# Side-Chain Changes in a Nanobody Against a Spiroplasma PTS Sugar Transporter Subunit IIA

The surface considered here sets a mixed chemical problem. Much of it is greasy, formed by helix and loop residues that offer little to a polar partner, yet charged and polar groups sit among and around these patches. A binder has to cover the nonpolar parts without leaving its own charges poorly matched. The target is the PTS sugar transporter subunit IIA from Spiroplasma, a member of a protein family that relays phosphoryl groups during bacterial sugar uptake. The binder is a nanobody, which reaches its target mainly through three loops, CDR1 to CDR3. Structures and outcomes alike are computed, not measured, so whether any of these designs really binds is unknown.

Target sequence: MEKNQILKPEQIFLDIDESSQKETFIKIASVAKELNFINKEKKLIKAFYKREKESSTGFGDGFAIPHARNNDIKKPGIFFLRLKDGVEWDALDGNPVKIVIALIVPLDKASDTHLELLSKVAQRIIKPEVQKVLSTSKDKEKILKELMG

Starting nanobody: DVQLVESGGGLVQPGGSLRLSCAYSGSIISILRMDWYRQAPGKERELVAGITSDADSSADSTNYADSVKGRFTISRDSAKNTVYLQMNSLKPEDTAVYYCNAFLLTSDDLLSYWGQGTQVTVSS

Folding the sequences together gives this model.
């Protein structure tokens, strides 16, 4: 997997108006379809909800990592959304989520591709210095560099 | 499957100390973060202390709620698969059920897991 194929500036959205988990998933699916990651927006949205049912992806400090894997996903992708206002996510610490980092992976990839990408992104976004950049920077290239290392 | 089990709660007088333990087990690839939360009757669950495992370093990063700074210490013993919360100078407002939470990777997914909780009661 090449870093510059998984996350591009067109997949980074700063200080946007989406005000619910549902609207956030709709935005991600719309962008993913526009950029040819998927064919079926509703299928991706359902996959995000299915994952949330296992446990909230809102792991604390205003961050969430929704992720999905299905047969409609054509290529791996990361989508970064910073919400203008925090939204309810049933997060572990009870706080609203403002930073959403979504990850989608094709089903036909081996499970180690899914786990490798999840591990890499998760290990970056739990670091306080990384979280500060993701929460405050207006520079999409800087955000891309912090996420992809 | 992943399990977290808290222990060490009990009844203690104001000014006293307790040490809580959270033992974790199961098929775990990596632990990214472990936290202690507490929930008093009629209140929302709140973060008390957290500890982050850095895969590139053996050094842990810790954080605390303002209400417990200087009185509580979170620590980890990886050889015993246990996270501790040392609680000193306990106050009646520390009375709550204390829960351990872990954000971790298994062979299936990245998920968070909760323990059953352990009761801490601070009463004179």
């Amino acid at each position: 997997m090449e870093k510059n194929q998984i996350l591009k500036p067109e997949q980074i959205f700063l200080d946007i108006d989406e005000s619910s988990q549902k609207e956030t998933f709709i935005k991600i699916a719309s962008v993913a379809k526009e950029l040819n990651f998927i064919n079926k927006e509703k299928k991706l949205i359902k996959a995000f909800y299915k994952r949330e049912k296992e446990s909230s992806t809102g792991f604390g400090d205003g961050f969430a990592i929704p992720h999905a894997r299905n047969n409609d996903i054509k290529k791996p992708g990361i989508f970064f959304l910073r919400l203008k206002d925090g939204v309810e996510w049933d997060a572990l610490d009870g706080n609203p989520v403002k930073i959403v980092i979504a990850l989608i992976v094709p089903l036909d990839k081996a499970s180690d591709t899914h786990l490798e990408l999840l591990s890499k992104v998760a290990q970056r976004i739990i670091k306080p210095e990384v979280q500060k950049v993701l929460s405050t920077s207006k520079d999409k290239e800087k955000i891309l560099k912090e996420l992809m290392g | 499957d992943v399990q977290l089990v808290e222990s060490g709660g009990g009844l203690v007088q104001p000014g006293g100390s307790l040490r809580l333990s959270c033992a974790y087990s199961g098929s775990i690839i990596s632990i990214l973060r472990m936290d202690w939360y507490r929930q008093a009757p009629g209140k929302e669950r709140e973060l008390v202390a957290g500890i982050t495992s850095d895969a590139d370093s053996s050094a842990d990063s810790t954080n605390y709620a303002d209400s417990v700074k200087g009185r509580f210490t979170i620590s980890r013993d990886s050889a015993k698969n246990t996270v501790y919360l040392q609680m000193n100078s306990l106050k009646p407002e520390d009375t709550a059920v204390y829960y351990c939470n872990a954000f971790l990777l298994t062979s299936d997914d990245l998920l968070s897991y909760w323990g059953q909780g352990t009761q801490v009661t601070v009463s004179s």

Numbering runs sequentially along each chain. In the starting model, the nanobody's Leu32 (CDR1) lies against the target helix residues Ala122, Gln123 and Ile126. Its CDR3 supplies Phe103 against target Phe59, Leu110 against Ile65 and Leu118, and Asp109 in a salt bridge with Arg51. Each design below carries one or two changes to the running best, which at first is this starting nanobody.

1. The first design combines S53T in CDR2 with L110I in CDR3. It is a much poorer predicted binder, and the running best stays as it is. Ile110 keeps what Leu110 had: a backbone hydrogen bond to target Arg51 and contact with Ile65 and Leu118. Residue 53 only grazes Ile126 before and after. The losses lie elsewhere, as Leu32 leaves Gln123, Leu105 leaves Leu115, and Asp54 gives up its salt bridge with Lys127. These losses fit the decline, but the contacts at the changed positions don't explain it, and the two changes can't be separated.

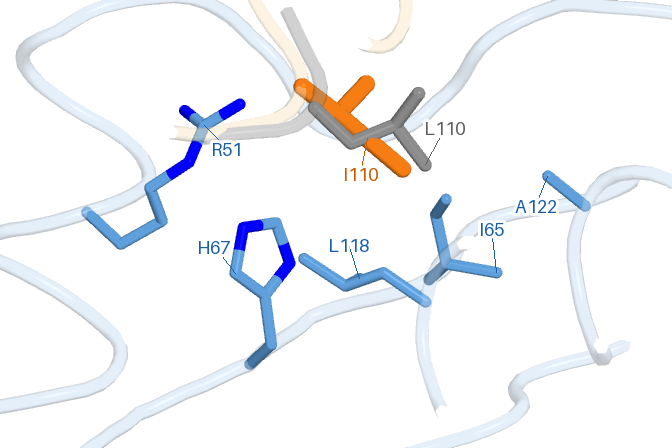
Close-up of L110I, with the old side chain in gray, the new one in orange, and target residues Arg51, Ile65, His67, Leu118 and Ala122 in blue. Dashes in these pictures mark polar contacts in a single prediction; some don't hold up in repeat predictions, and the text doesn't count them.

2. The next change is F103N, in CDR3. The modelled interaction gets much weaker, and the change is dropped. Phe103 rests against target Phe59, one aromatic ring near another. With Asn103 the model no longer places this residue reliably against the target, so no new contact can be described. A likely reason is that a small, polar amide is a poor substitute for a large nonpolar side chain beside Phe59.

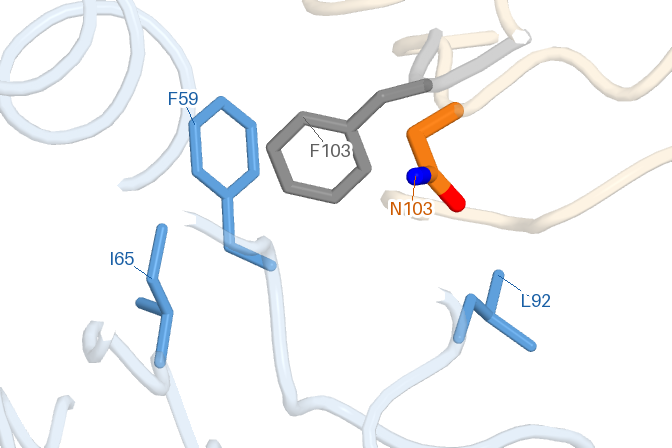
Close-up of F103N, with target residues Phe59, Ile65 and Leu92.

3. R33K alters CDR1 while keeping its positive charge. The design is predicted to bind about as well as the running best, which is retained. Arg33 forms a salt bridge with target Asp61, whereas Lys33 only brushes Asp61 and Phe59. Nearby, Leu32 also loses its contact with Ile126. Since the prediction hardly moves, the salt bridge probably contributes little here.

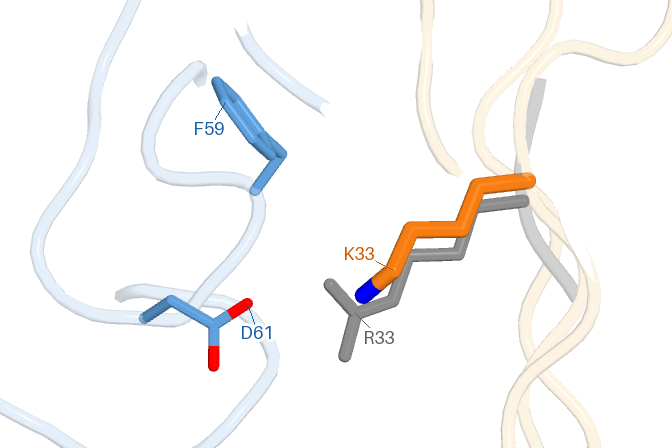
Close-up of R33K, with target residues Phe59 and Asp61.

4. L32R places a long, positively charged side chain in CDR1. This is a much poorer predicted binder, and Leu32 stays. The leucine covers Ala122, Gln123 and Ile126 on a target helix, while Arg32 has no dependable placement in the model. The likely problem is charge: arginine is costly to bury against a largely nonpolar patch, and nothing in the model shows it finding a partner.

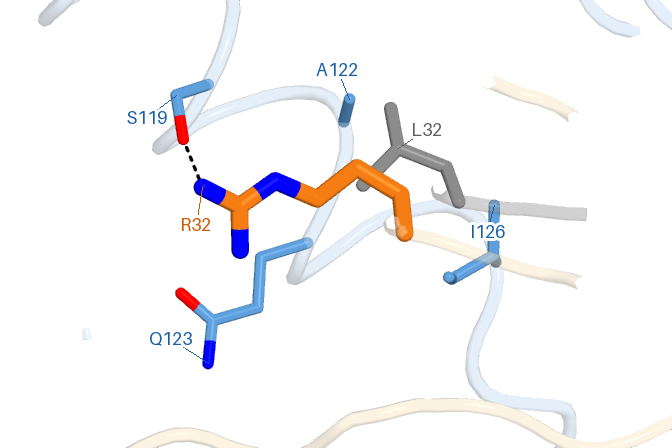
Close-up of L32R, with target residues Ser119, Ala122, Gln123 and Ile126.

5. D54Q removes a negative charge from CDR2. Predicted binding is essentially unchanged, and the running best keeps Asp54. The aspartate pairs with target Lys127; the neutral Gln54 rests against Pro128 instead. Two contacts also appear elsewhere, a hydrogen bond from the Tyr37 side chain to the backbone of Leu92 and contact between Leu111 and Glu54. The salt bridge seems dispensable, though these gains may offset its loss.

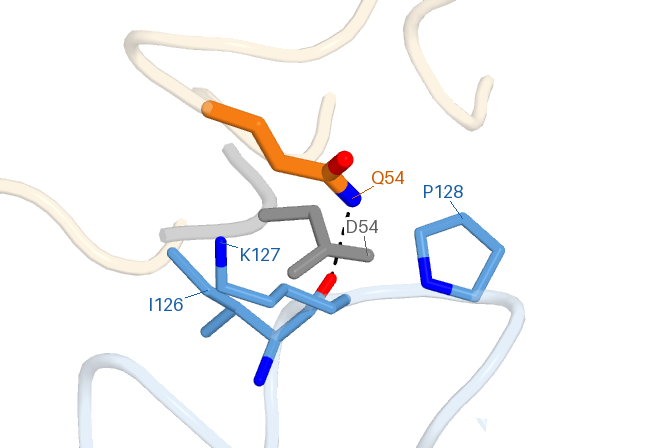
Close-up of D54Q, with the old binder laid onto the new pose and target residues Ile126, Lys127 and Pro128.

6. F103L and L111K arrive together in CDR3. The pair is a better predicted binder and becomes the running best, so both changes are carried forward. Leu103 still lies against target Phe59, as Phe103 did, and residue 111 only skims Arg51, Glu54 and Ser55 with either side chain. Around them, Leu110 trades Ile65 for Phe59, and Asp109 comes close to Glu54, which has the same charge. None of this clearly accounts for the gain, and the credit can't be divided between the two changes.

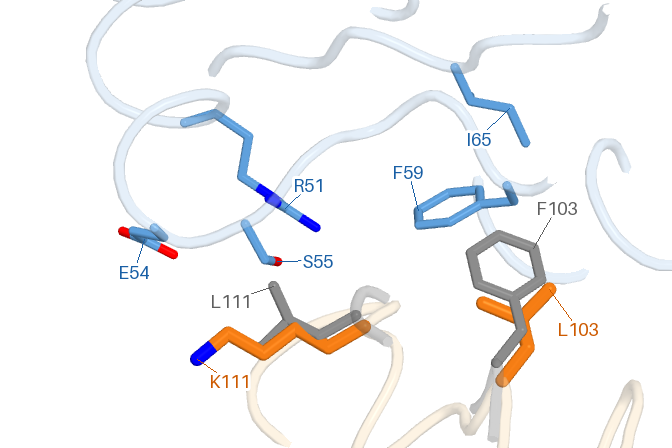
Close-up of F103L and L111K, with target residues Arg51, Glu54, Ser55, Phe59 and Ile65.

7. A55V enlarges a small nonpolar residue in CDR2. The modelled interaction stays about as strong, and Ala55 is kept. Ala55 has no lasting contact with the target, and Val55 gains only a light touch on Gln123. A position this marginal probably has little influence on the prediction.

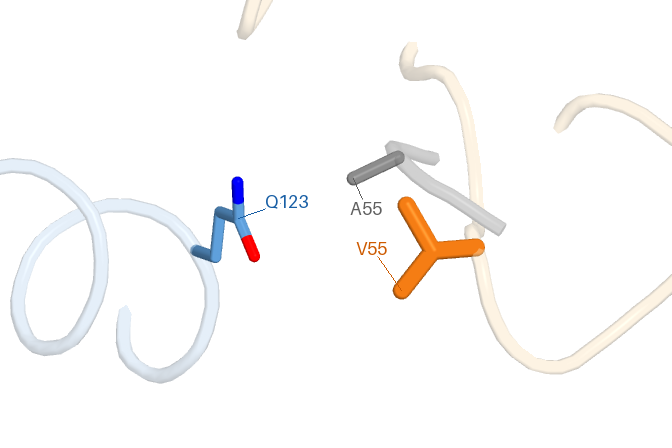
Close-up of A55V, with target residue Gln123.

8. T52S trims a methyl group from CDR2. The outcome is level with the running best, which keeps Thr52. Both side chains make only slight contact with target Ile126. The lost methyl group therefore seems to have been doing little work.

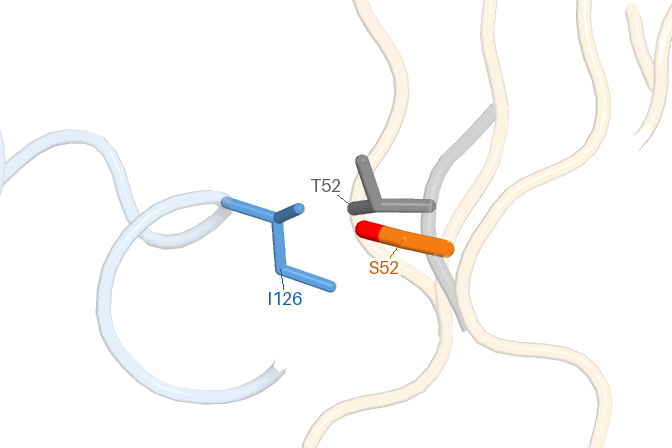
Close-up of T52S, with target residue Ile126.

9. I29T in CDR1 is joined by S53T in CDR2. Together they are predicted to bind no better or worse than the running best, and neither is adopted. Ile29 grazes target Leu115, and Thr29 loses even that. Thr53 makes faint contact with Ile126 where Ser53 had no steady contact, while Leu32 moves off Ala122. S53T also appeared in the first design, beside L110I. Its presence here without a penalty makes it a less likely cause of that decline, although the background differs and I29T could be masking an effect.

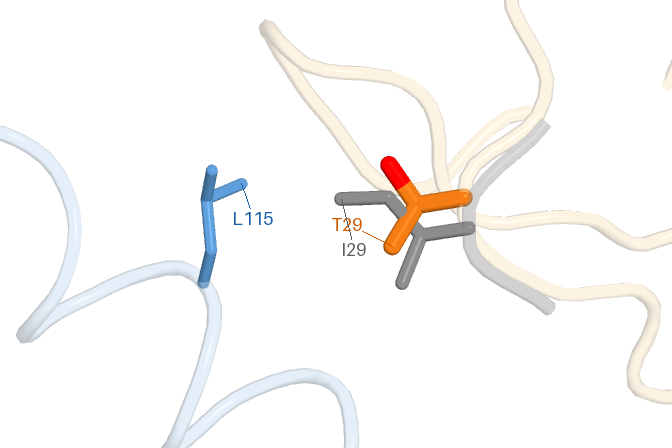
Close-up of I29T, with target residue Leu115.

10. L32G strips the side chain from the CDR1 position. The design is predicted to bind worse, and Leu32 remains. In the running best, Leu32 covers Ala122 and Gln123; Gly32 manages only a glancing contact with Ile126. Asp109 gains contact with His67, evidently without making up the difference. The simplest inference is that the helix loses nonpolar cover.

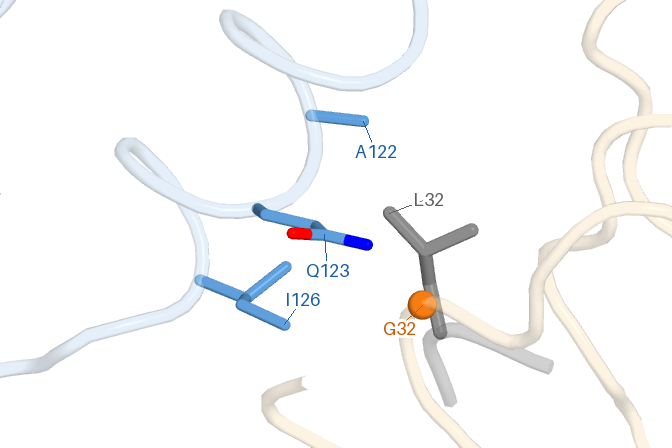
Close-up of L32G, with target residues Ala122, Gln123 and Ile126.

11. S112N exchanges one polar residue for a larger one near the end of CDR3. It performs on a par with the running best in the prediction, and Ser112 is kept. Both side chains sit against target Leu92, and Asn101 now reaches Leu92 as well. The added amide brings no visible advantage, perhaps because leucine gives it nothing polar to pair with.

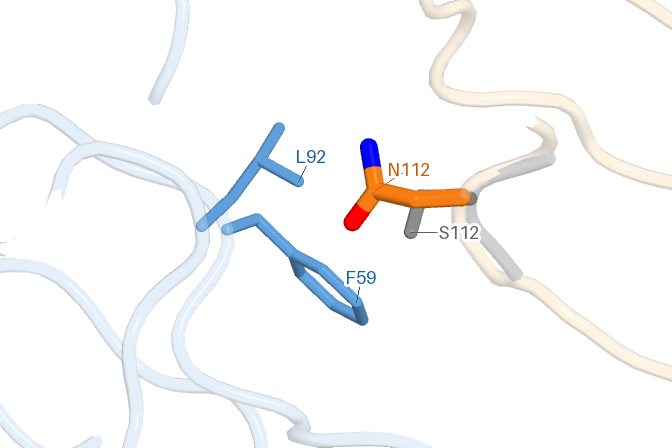
Close-up of S112N, with target residues Phe59 and Leu92.

12. L103F and L110F put two aromatic rings into CDR3, the first restoring the starting residue at 103. The modelled interaction becomes much weaker, and both leucines stay. Contacts at the changed positions actually multiply: Phe103 touches Thr57, Phe59 and Ile65, while Phe110 meets Ile65, His67, Leu118 and Ala122 and keeps its backbone hydrogen bonding to Arg51, now also to His67. Meanwhile Leu32 loses Gln123 and Tyr37 loses Asp93. The added bulk may disturb the wider fit, but the contacts don't settle the matter, nor do they show which ring is responsible.

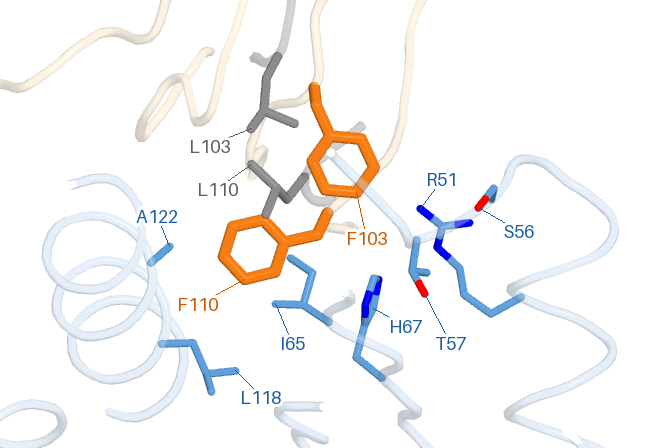
Close-up of L103F and L110F, with target residues Arg51, Ser56, Thr57, Ile65, His67, Leu118 and Ala122.

13. S112A returns to the CDR3 position beside Leu92, this time removing the hydroxyl group. It is a better predicted binder and becomes the running best. Ala112 keeps the contact with target Leu92 that Ser112 made. A plausible reason is that a small nonpolar side chain suits leucine better than a polar one, which also agrees with the lack of gain from Asn112.

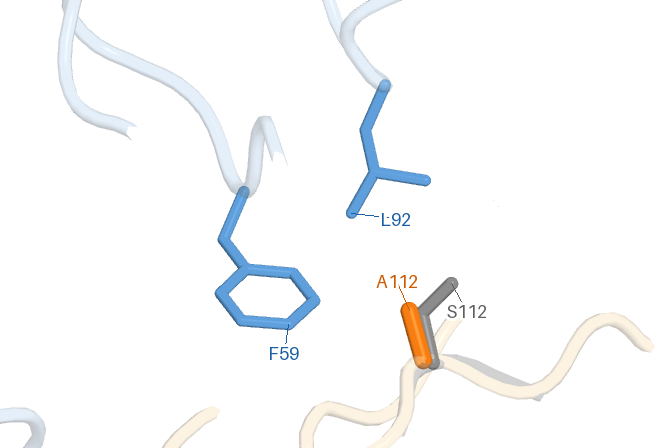
Close-up of S112A, with target residues Phe59 and Leu92.

14. L32D brings a negative charge to the CDR1 position. The design is predicted to bind much worse, and Leu32 is retained. Its contacts with Ala122 and Gln123 give way to a hydrogen bond between Asp32 and Gln123. That one polar contact apparently doesn't repay the loss of nonpolar cover and the cost of burying a charge. Arginine fared similarly here, so the sign of the charge seems not to be the main issue.

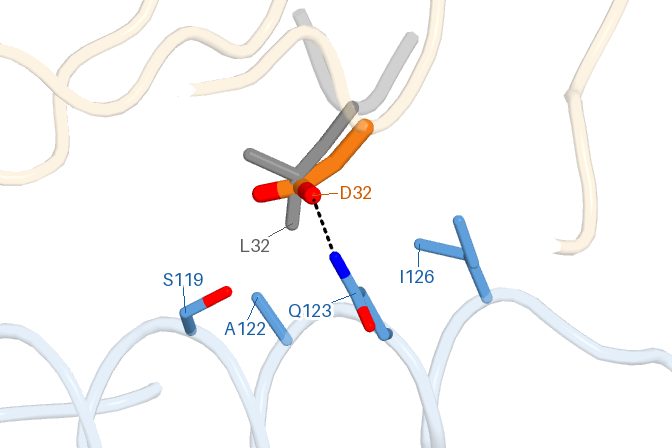
Close-up of L32D, with target residues Ser119, Ala122, Gln123 and Ile126.

15. D108T and K111A remove two charges from CDR3. The pair leaves predicted binding about where it was, and neither change is carried forward. Residue 108 grazes target Leu115 in both forms. Lys111 skims Arg51, Glu54 and Ser55; Ala111 skims Arg51, Ser55 and Phe59. With contacts this light, neither charge appears essential, though opposing effects could cancel.

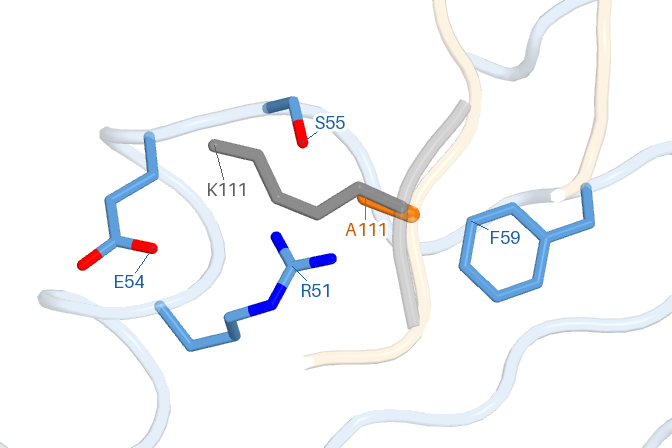
Close-up of K111A, with target residues Arg51, Glu54, Ser55 and Phe59.

16. L32F places an aromatic ring at the CDR1 position. It is a better predicted binder and replaces the running best. Leu32 touches Ala122 and Gln123, whereas Phe32 spreads over Ser119, Ala122, Gln123 and Ile126. The larger nonpolar surface probably covers the helix more fully, in keeping with the poorer predictions for glycine, aspartate and arginine.

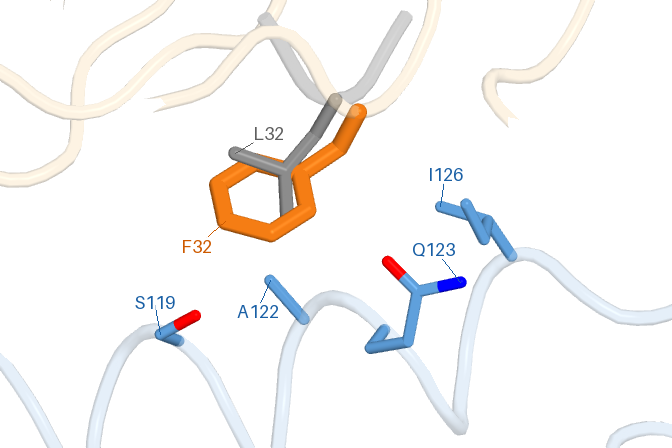
Close-up of L32F, with target residues Ser119, Ala122, Gln123 and Ile126.

This sixteenth design is the overall best, and it is predicted to bind much better than the starting nanobody. It carries four changes: L32F, F103L, L111K and S112A.

Final nanobody: DVQLVESGGGLVQPGGSLRLSCAYSGSIISIFRMDWYRQAPGKERELVAGITSDADSSADSTNYADSVKGRFTISRDSAKNTVYLQMNSLKPEDTAVYYCNALLLTSDDLKAYWGQGTQVTVSS

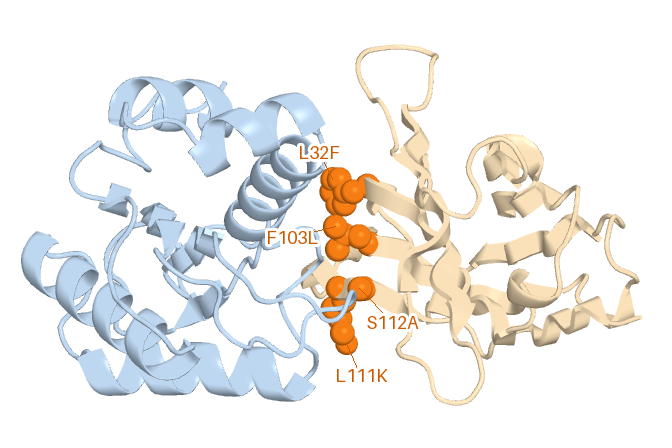
The whole final complex, with the target in pale blue, the binder in pale orange, and the side chains that differ from the start as orange spheres.

What this target wants from a binder, as far as the predictions show, is nonpolar cover in the right places. The clearest case is binder position 32, facing target residues Ser119, Ala122, Gln123 and Ile126: they favor a large nonpolar side chain, with phenylalanine ahead of leucine, glycine worse, and either charge much worse. At position 112, beside Leu92 and Phe59, they favor small, nonpolar alanine over serine or asparagine.

Position 103 needs a nonpolar side chain against Phe59, and asparagine is best avoided. Leucine is part of the best design, but its advantage over phenylalanine is unproven because both relevant designs carried a second change. Leucine is also the safest choice at 110, near Phe59, Leu118 and Ala122, since the designs with isoleucine or phenylalanine there did much worse, again in company with another change.

Polar contacts call for more caution. In the final model, Asp109 forms a salt bridge with Arg51 and a hydrogen bond to His67, despite lying close to Glu54. It is worth preserving, but no change probes it. The salt bridges from Arg33 and Asp54 look replaceable, and positions 52 and 55 tolerate the small changes seen here. The predictions favor filling the greasy patches first, keeping unpaired charge out of them, and judging a new contact by whether the whole interface improves.